# Nanobody swaps at the interface with a DUF1491 family protein

The target is a DUF1491 family protein from Acetobacteraceae.

Target sequence: MTEARLKTGLWARALMRLVQGQGHGAMLLKKGDEDAGALLIVLTDRQNQLVVLRVAALGQGWERLPMDDASALDAYLERQKRYDPDLWILEFTVHDVAEPIETILPGRMA

Starting nanobody, numbered sequentially along the chain: QVQLVESGGGLVQAGGSLRLSCAASGFTVRDNAMAWFRRAPGKEREFVAAISGGDDLIFYTDSVKGRFTISRDHAKNTVSLQMNSLRPEDTAVYYCATRDLEDGRKYWGQGTRVTVSA

Structure prediction before any mutation:
Amino acid sequence: MTEARLKTGLWARALMRLVQGQGHGAMLLKKGDEDAGALLIVLTDRQNQLVVLRVAALGQGWERLPMDDASALDAYLERQKRYDPDLWILEFTVHDVAEPIETILPGRMA
Amino acid sequence: QVQLVESGGGLVQAGGSLRLSCAASGFTVRDNAMAWFRRAPGKEREFVAAISGGDDLIFYTDSVKGRFTISRDHAKNTVSLQMNSLRPEDTAVYYCATRDLEDGRKYWGQGTRVTVSA
């Protein structure tokens, strides 16, 4: 029997609230399924660097996928939306994407 | 081409109100998420409010919740930020922004200045 996980809508809002409380930007780019949707985070900064965060394999922590530019980001997100139309996409605007904001992001837990 | 233009800034006394508008061209505000950010003198840009595309899911930073209201006007293709009970710490340049999922690019307006005097 697995433990219950947070519904994705609650998790997404918790992530956005935490980031907003630190003075970073947070924007919901695409709403997904409130109960069970997957979640991706786009990180960007003042230099327009781009990183995608996704849940790491085995569900612990976050994996970073650097994106070379907006075209690479577009291609990646289009592919992910095609695989999973229930996907949530958030964007966080931070000072420097090299600083690992994901170390403070809560995992999906009940 | 996507363009965002803010308006409505100005000088106001604490406790007063202002309404900011973000006029969009090159996309519809109905279909795209829109956010307001602000940058106070000497500080980093910070998130203020956002409204999702297609849905009216709305987020506010805690310091403005209950005082600021974000809304859309489809006829004018604008997003507005109604700012009530203004405080000196709300003084900043306010920017609207969106990421266009059709090209992956982020677009910013030039900003509108808000000054709240004590």

All structures and changes in binding described here come from computation rather than experiment.

## CDR1 and its neighbours

The first trial swaps the binder's alanine 33 to methionine in CDR1, which is expected to reduce affinity sharply. Ala33 rests against target Met27, and the variant cannot be placed reliably on the target. The longer side chain probably lacks room.

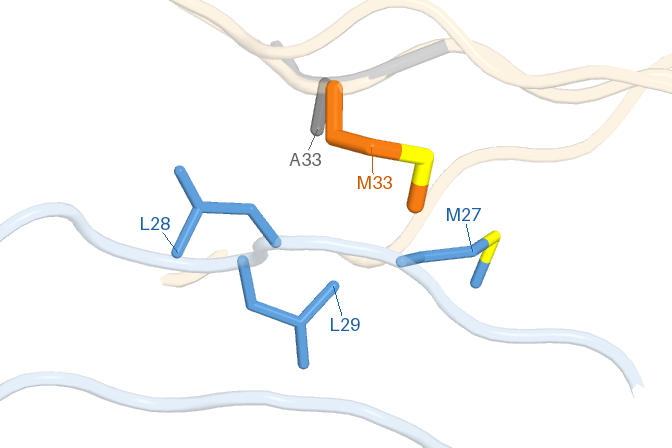
Alanine 33 to methionine, with the old side chain in gray, the new one in orange and target Met27, Leu28 and Leu29 in blue. The close-ups each come from a single predicted structure, whose polar contacts are dashed; some don't hold up in repeat predictions, and the text doesn't count them.

Combining alanine 33 to asparagine, alanine 35 to tryptophan and, in CDR2, phenylalanine 59 to tryptophan is predicted to be very damaging. Both alanines originally meet target Met27, while Phe59 meets target Met16. No convincing complex emerges, perhaps because of crowding, though no single swap can be blamed.

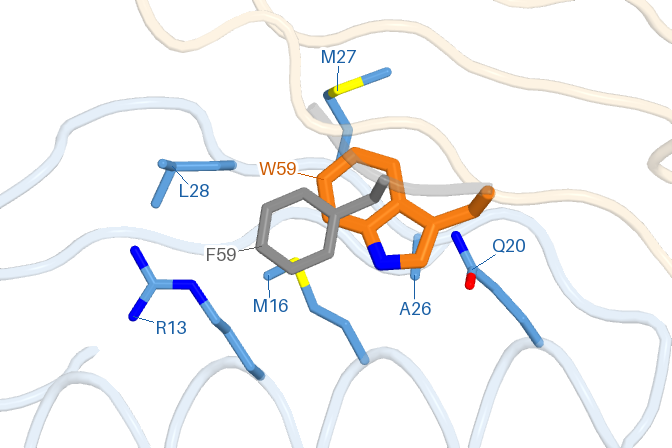
Phenylalanine 59 to tryptophan, with target Arg13, Met16, Gln20 and Met27.

## The CDR3 loop

With arginine 99 to isoleucine, the modelled interaction gets much weaker. Arg99 lies against target Leu29 and Leu73 and forms a salt bridge with target Glu91. Isoleucine has neither its reach nor its charge, which may explain why the binder's position becomes uncertain.

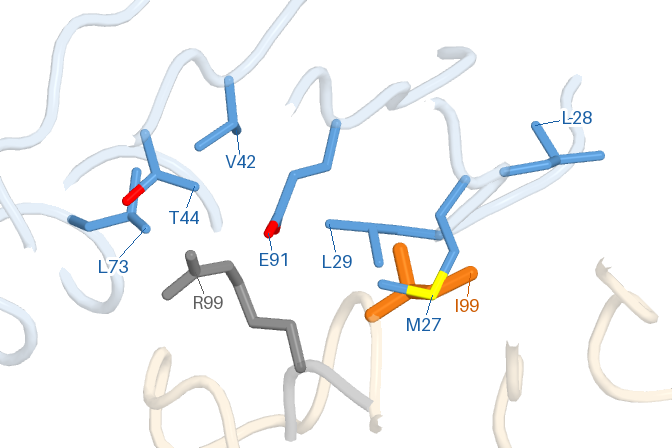
Arginine 99 to isoleucine, laid onto the earlier design's pose, with target Leu29, Leu73 and Glu91.

Swapping lysine 106 to asparagine makes the design far less likely to bind, by the model. Lys106 also pairs with target Glu91, and it hydrogen-bonds to target Thr93. The variant has no dependable bound structure, plausibly because a short, neutral amide cannot replace that charge pair.

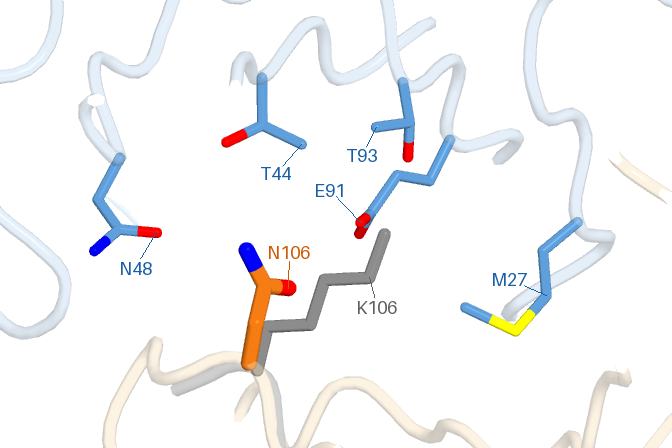
Lysine 106 to asparagine, overlaid on the earlier design's pose, with target Glu91 and Thr93.

Aspartate 103 to asparagine is predicted to be tolerated, with no clear gain, and is not kept. Asp103 only grazes Ala70 and Asp74 on a target helix. Asn103 also brushes target Ser71, and binder Ala33 gains contact with target Leu29. The negative charge at 103 appears dispensable.

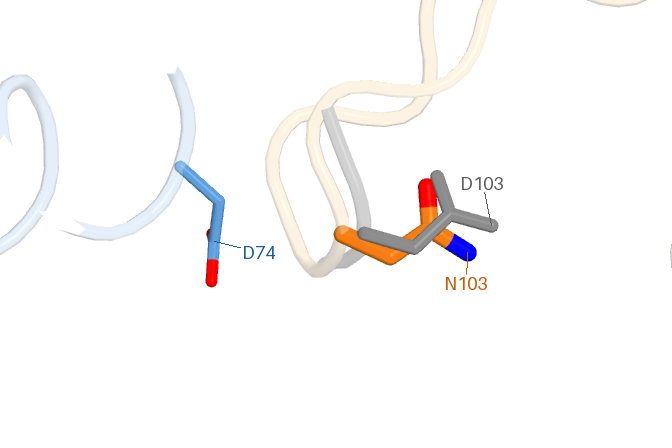
Aspartate 103 to asparagine, with target Asp74.

At the same position, aspartate 103 to arginine is expected to reduce affinity greatly. A positive charge might seem to suit target Asp74, yet the model finds no settled binding mode. The faint original contacts do not explain this loss.

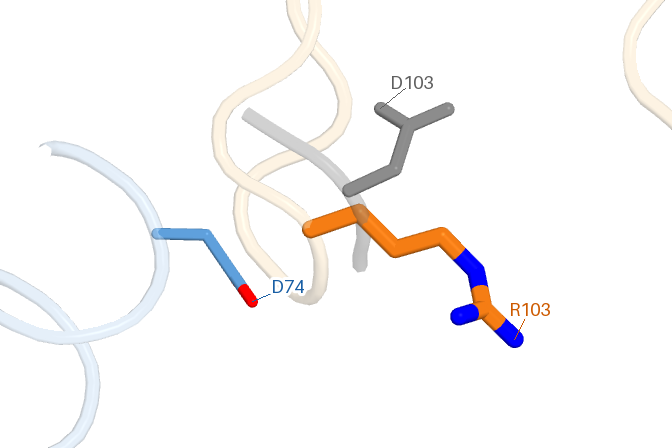
Aspartate 103 to arginine, with target Asp74.

The modelled interaction weakens with glycine 104 to glutamine. Gly104 skims target Ala70, Leu73 and Asp74, whereas Gln104 presses against Leu73, Asp74 and Leu77. Meanwhile binder Arg99 loses its contact with target Leu73, so the added packing may come at the expense of a more useful interaction.

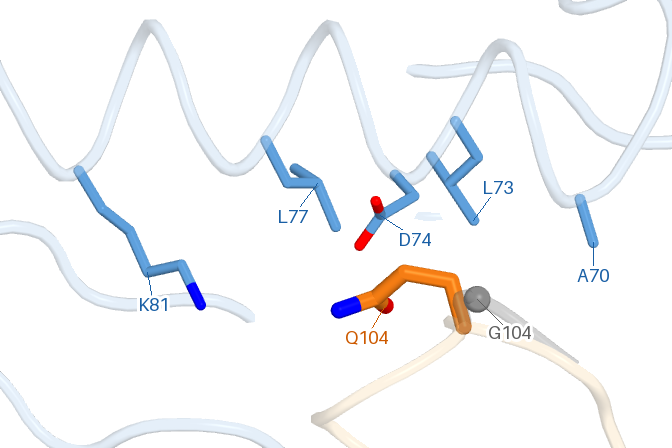
Glycine 104 to glutamine, with target Leu73, Asp74 and Leu77.

## Positions across the three loops

A trial joining alanine 33 to methionine, phenylalanine 59 to glutamate and arginine 105 to phenylalanine is predicted to be highly damaging. Originally, Ala33 and Phe59 sit on the target's Met27 and Met16, and Arg105 in CDR3 just reaches target Ala70. The variant's contacts cannot be assigned. Met33 is already unfavorable alone, so the effects of the other swaps remain unknown.

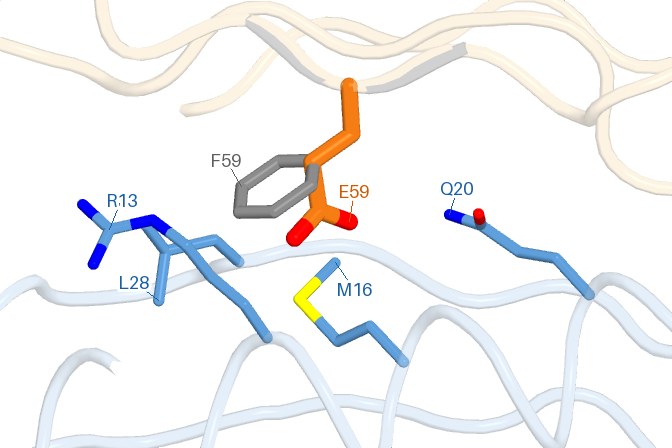
Phenylalanine 59 to glutamate, laid onto the earlier design's pose, with target Arg13, Met16 and Gln20.

Arginine 99 to lysine leaves the design much less likely to bind, by the model. Lysine keeps the charge that pairs with target Glu91, but no reliable complex results. This suggests that arginine's longer reach or flat, hydrogen-bonding guanidinium group matters too.

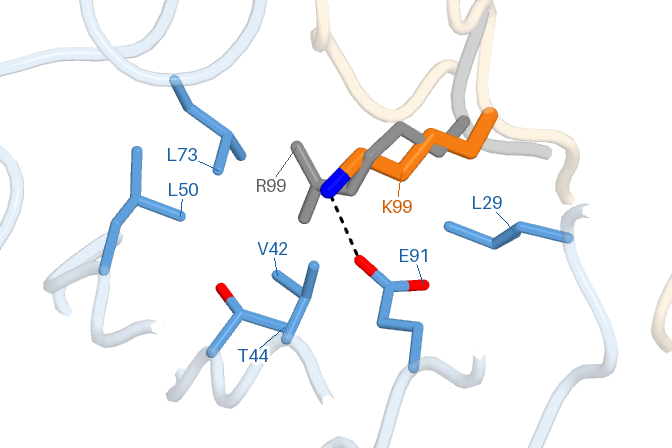
Arginine 99 to lysine, with target Leu29, Leu73 and Glu91.

In CDR2, aspartate 55 to serine is expected to reduce affinity substantially. Asp55 forms a salt bridge with Lys31 in a target loop. Neutral serine cannot do so, a likely reason the binder no longer has a well-defined placement.

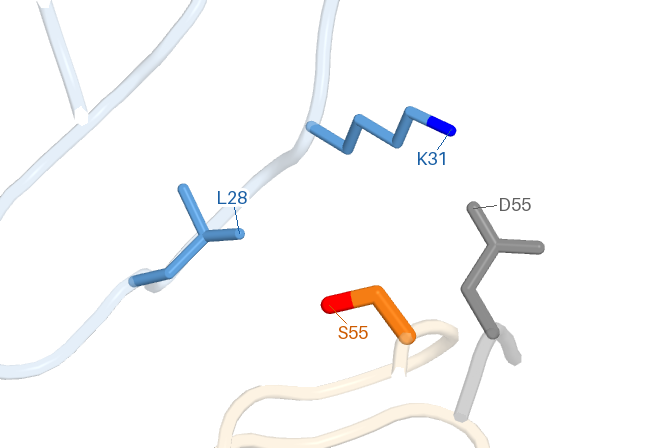
Aspartate 55 to serine, with target Leu28 and Lys31.

Changing arginine 99 to phenylalanine makes the modelled interaction far weaker. A ring could in principle suit target Leu29 and Leu73, but it offers Glu91 no charge partner, and the bound arrangement is unresolved. As with isoleucine and lysine, supplying only part of arginine's chemistry seems insufficient.

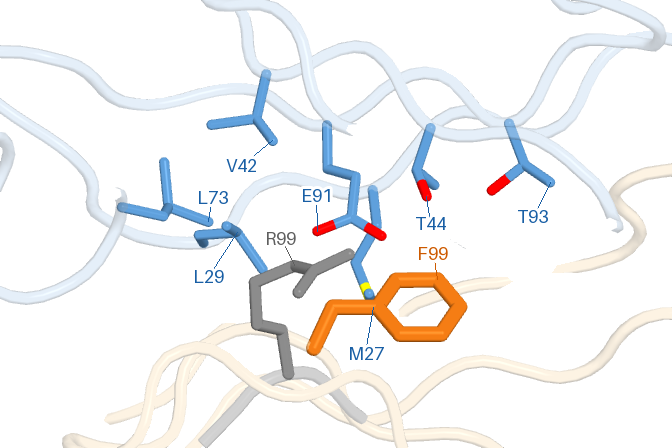
Arginine 99 to phenylalanine, overlaid on the earlier design's pose, with target Leu29, Leu73 and Glu91.

Together, aspartate 55 to glutamate, aspartate 100 to serine and glutamate 102 to arginine are expected to enhance affinity, and this variant replaces the starting sequence as the best design so far. Glu55 keeps the salt bridge to target Lys31 and adds packing against it. In CDR3, position 100 has no steady contact before or after, and position 102 only brushes target Asp74 in either form. The longer acid may help, as may a less negative CDR3 near Asp74, but these contributions cannot be separated.

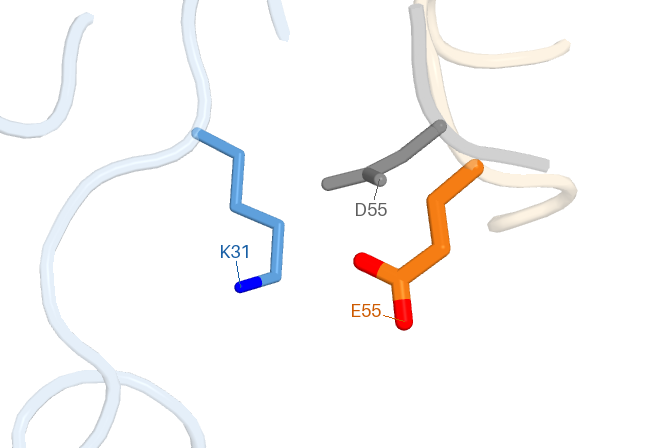
Aspartate 55 to glutamate, with target Lys31.

On this new background, phenylalanine 59 to tyrosine is predicted to be damaging. Phe59 lies against target Met16 and Gln20. Tyr59 stays against Gln20 and hydrogen-bonds to it, but loses Met16. The polar bond apparently does not repay the lost hydrophobic contact.

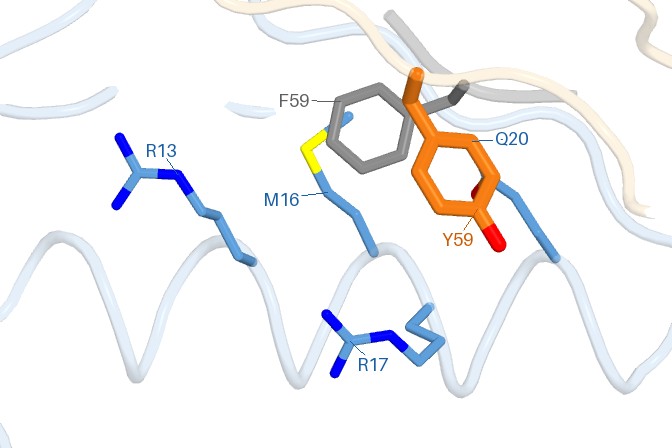
Phenylalanine 59 to tyrosine, with target Met16 and Gln20.

By the model, alanine 33 to leucine makes binding far less likely. In the best design so far, Ala33 sits against target Leu29, and with leucine no trustworthy complex is found. Since both methionine and leucine are hydrophobic, size is the likelier problem at this position.

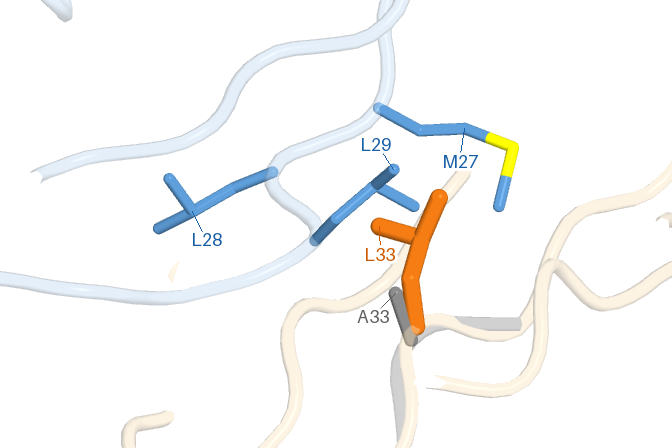
Alanine 33 to leucine, laid onto the earlier design's pose, with target Met27, Leu28 and Leu29.

Leucine 101 to phenylalanine, in CDR3, is expected to reduce affinity. The ring retains leucine's contact with target Leu29 and also reaches target Ile89, so the contacts alone do not account for the decline.

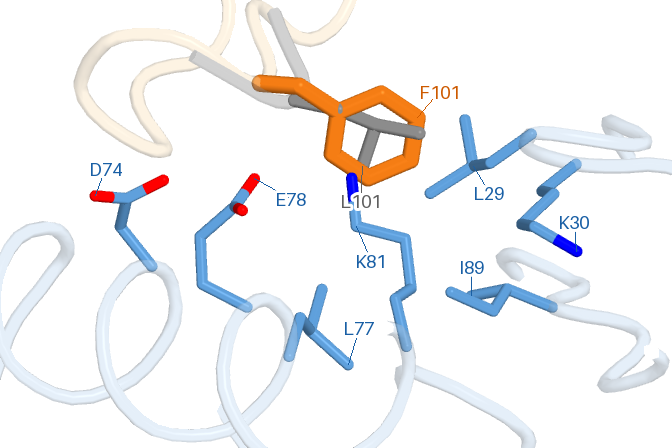
Leucine 101 to phenylalanine, with target Leu29, Leu77 and Ile89.

When arginine 102 to lysine, aspartate 103 to serine and glycine 104 to phenylalanine come together, the modelled interaction gets much weaker. All three original residues lightly touch the target helix around Asp74, and the variant cannot be positioned with confidence. Bulk at 104 is a possible cause, in keeping with the glutamine result, but it is not isolated here.

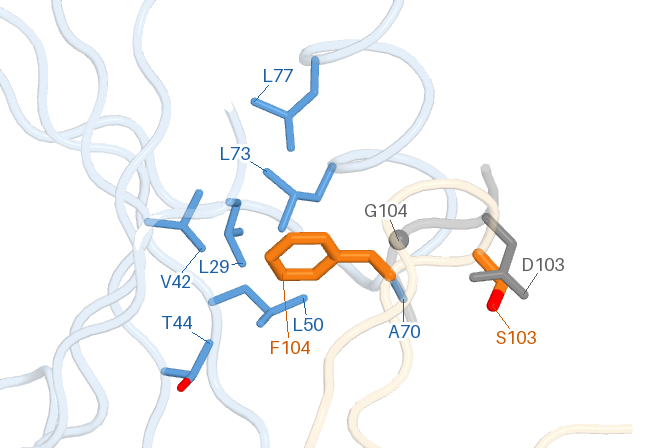
Glycine 104 to phenylalanine and aspartate 103 to serine, with target Ala70, Leu73 and Leu77.

## CDR2 beside the target strand

Glycine 53 to alanine is predicted to be advantageous and is carried forward. Gly53 scarcely meets target Leu28, whereas Ala53 forms a backbone-to-backbone hydrogen bond with it. Binder Ser52 also gains a hydrogen bond to the Leu28 backbone, and the backbone of binder Tyr60 gains one to target Gln20. Packing of Ala35 against target Met27 and of Glu55 against target Lys31 is lost. Alanine is less flexible than glycine and may hold the loop in a shape that pairs with the strand.

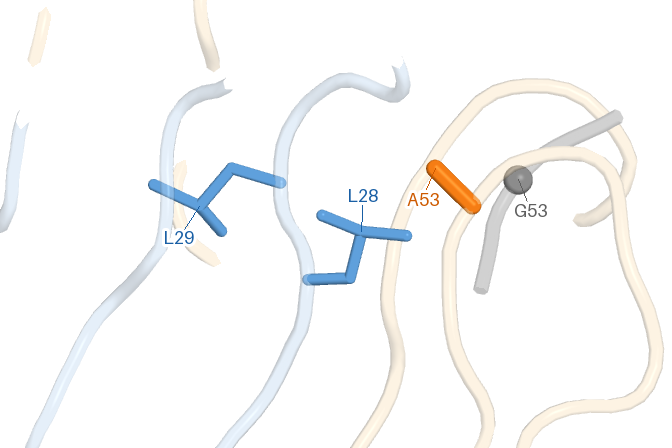
Glycine 53 to alanine, with target Leu28 and Leu29.

With serine 52 to glycine, the modelled interaction gets stronger, and the swap is kept. Ser52's hydrogen bond and packing with target Leu28 give way to a glancing contact. However, binder Ala53 now rests against target Leu29, and binder Leu57 shifts from target Arg13 to Met16. Removing the side chain may let the loop settle into better hydrophobic packing.

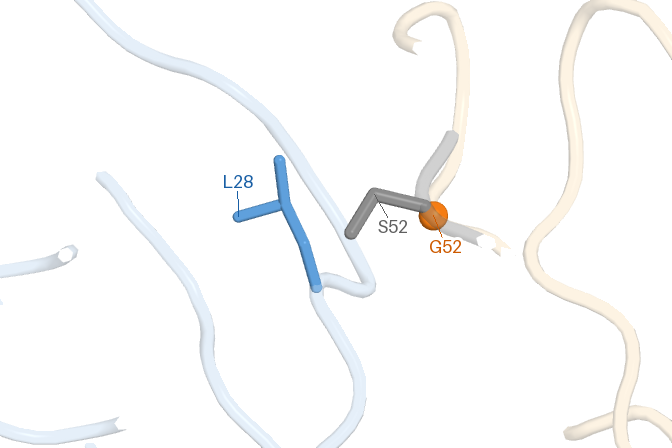
Serine 52 to glycine, with target Leu28.

## The interface as a whole

The best design overall carries serine 52 to glycine, glycine 53 to alanine, aspartate 55 to glutamate, aspartate 100 to serine and glutamate 102 to arginine. By the model, it is far more likely to bind than the starting nanobody, and its interface is confidently predicted.

Final sequence: QVQLVESGGGLVQAGGSLRLSCAASGFTVRDNAMAWFRRAPGKEREFVAAIGAGEDLIFYTDSVKGRFTISRDHAKNTVSLQMNSLRPEDTAVYYCATRSLRDGRKYWGQGTRVTVSA

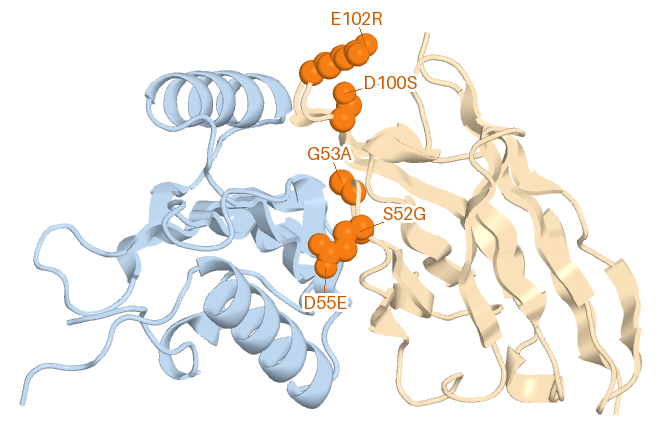
The whole final complex, with the target in pale blue, the binder in pale orange and the side chains that differ from the start as orange spheres.

The predictions favor a binder that meets the target's Met27–Leu29 strand with small residues: alanine at 33, glycine at 52 and alanine at 53, whose backbone pairs with Leu28. Larger hydrophobic side chains flank this patch, with Leu57 and Phe59 on target Met16 and Leu101 on target Leu29 and Ile89. Framework residues Phe37, Glu44 and Phe47 meet target Thr93, Arg46 and Gly25, respectively, though no trial tests them.

Among charged residues, the predictions favor Arg99 and Lys106 paired with target Glu91, and even lysine is a poor substitute at 99. They also favor an acid at 55, although its partner can change: in the final model, Glu55 pairs with target Arg13 rather than Lys31 and lies near the like-charged target Glu34.

The swaps to avoid, by the model, are those that remove these salt bridges, add bulk at 33 or 104, or introduce tyrosine at 59, phenylalanine at 101 or arginine at 103. An extra contact does not by itself improve predicted affinity, and keeping the existing packing and charge pairs intact appears to matter more.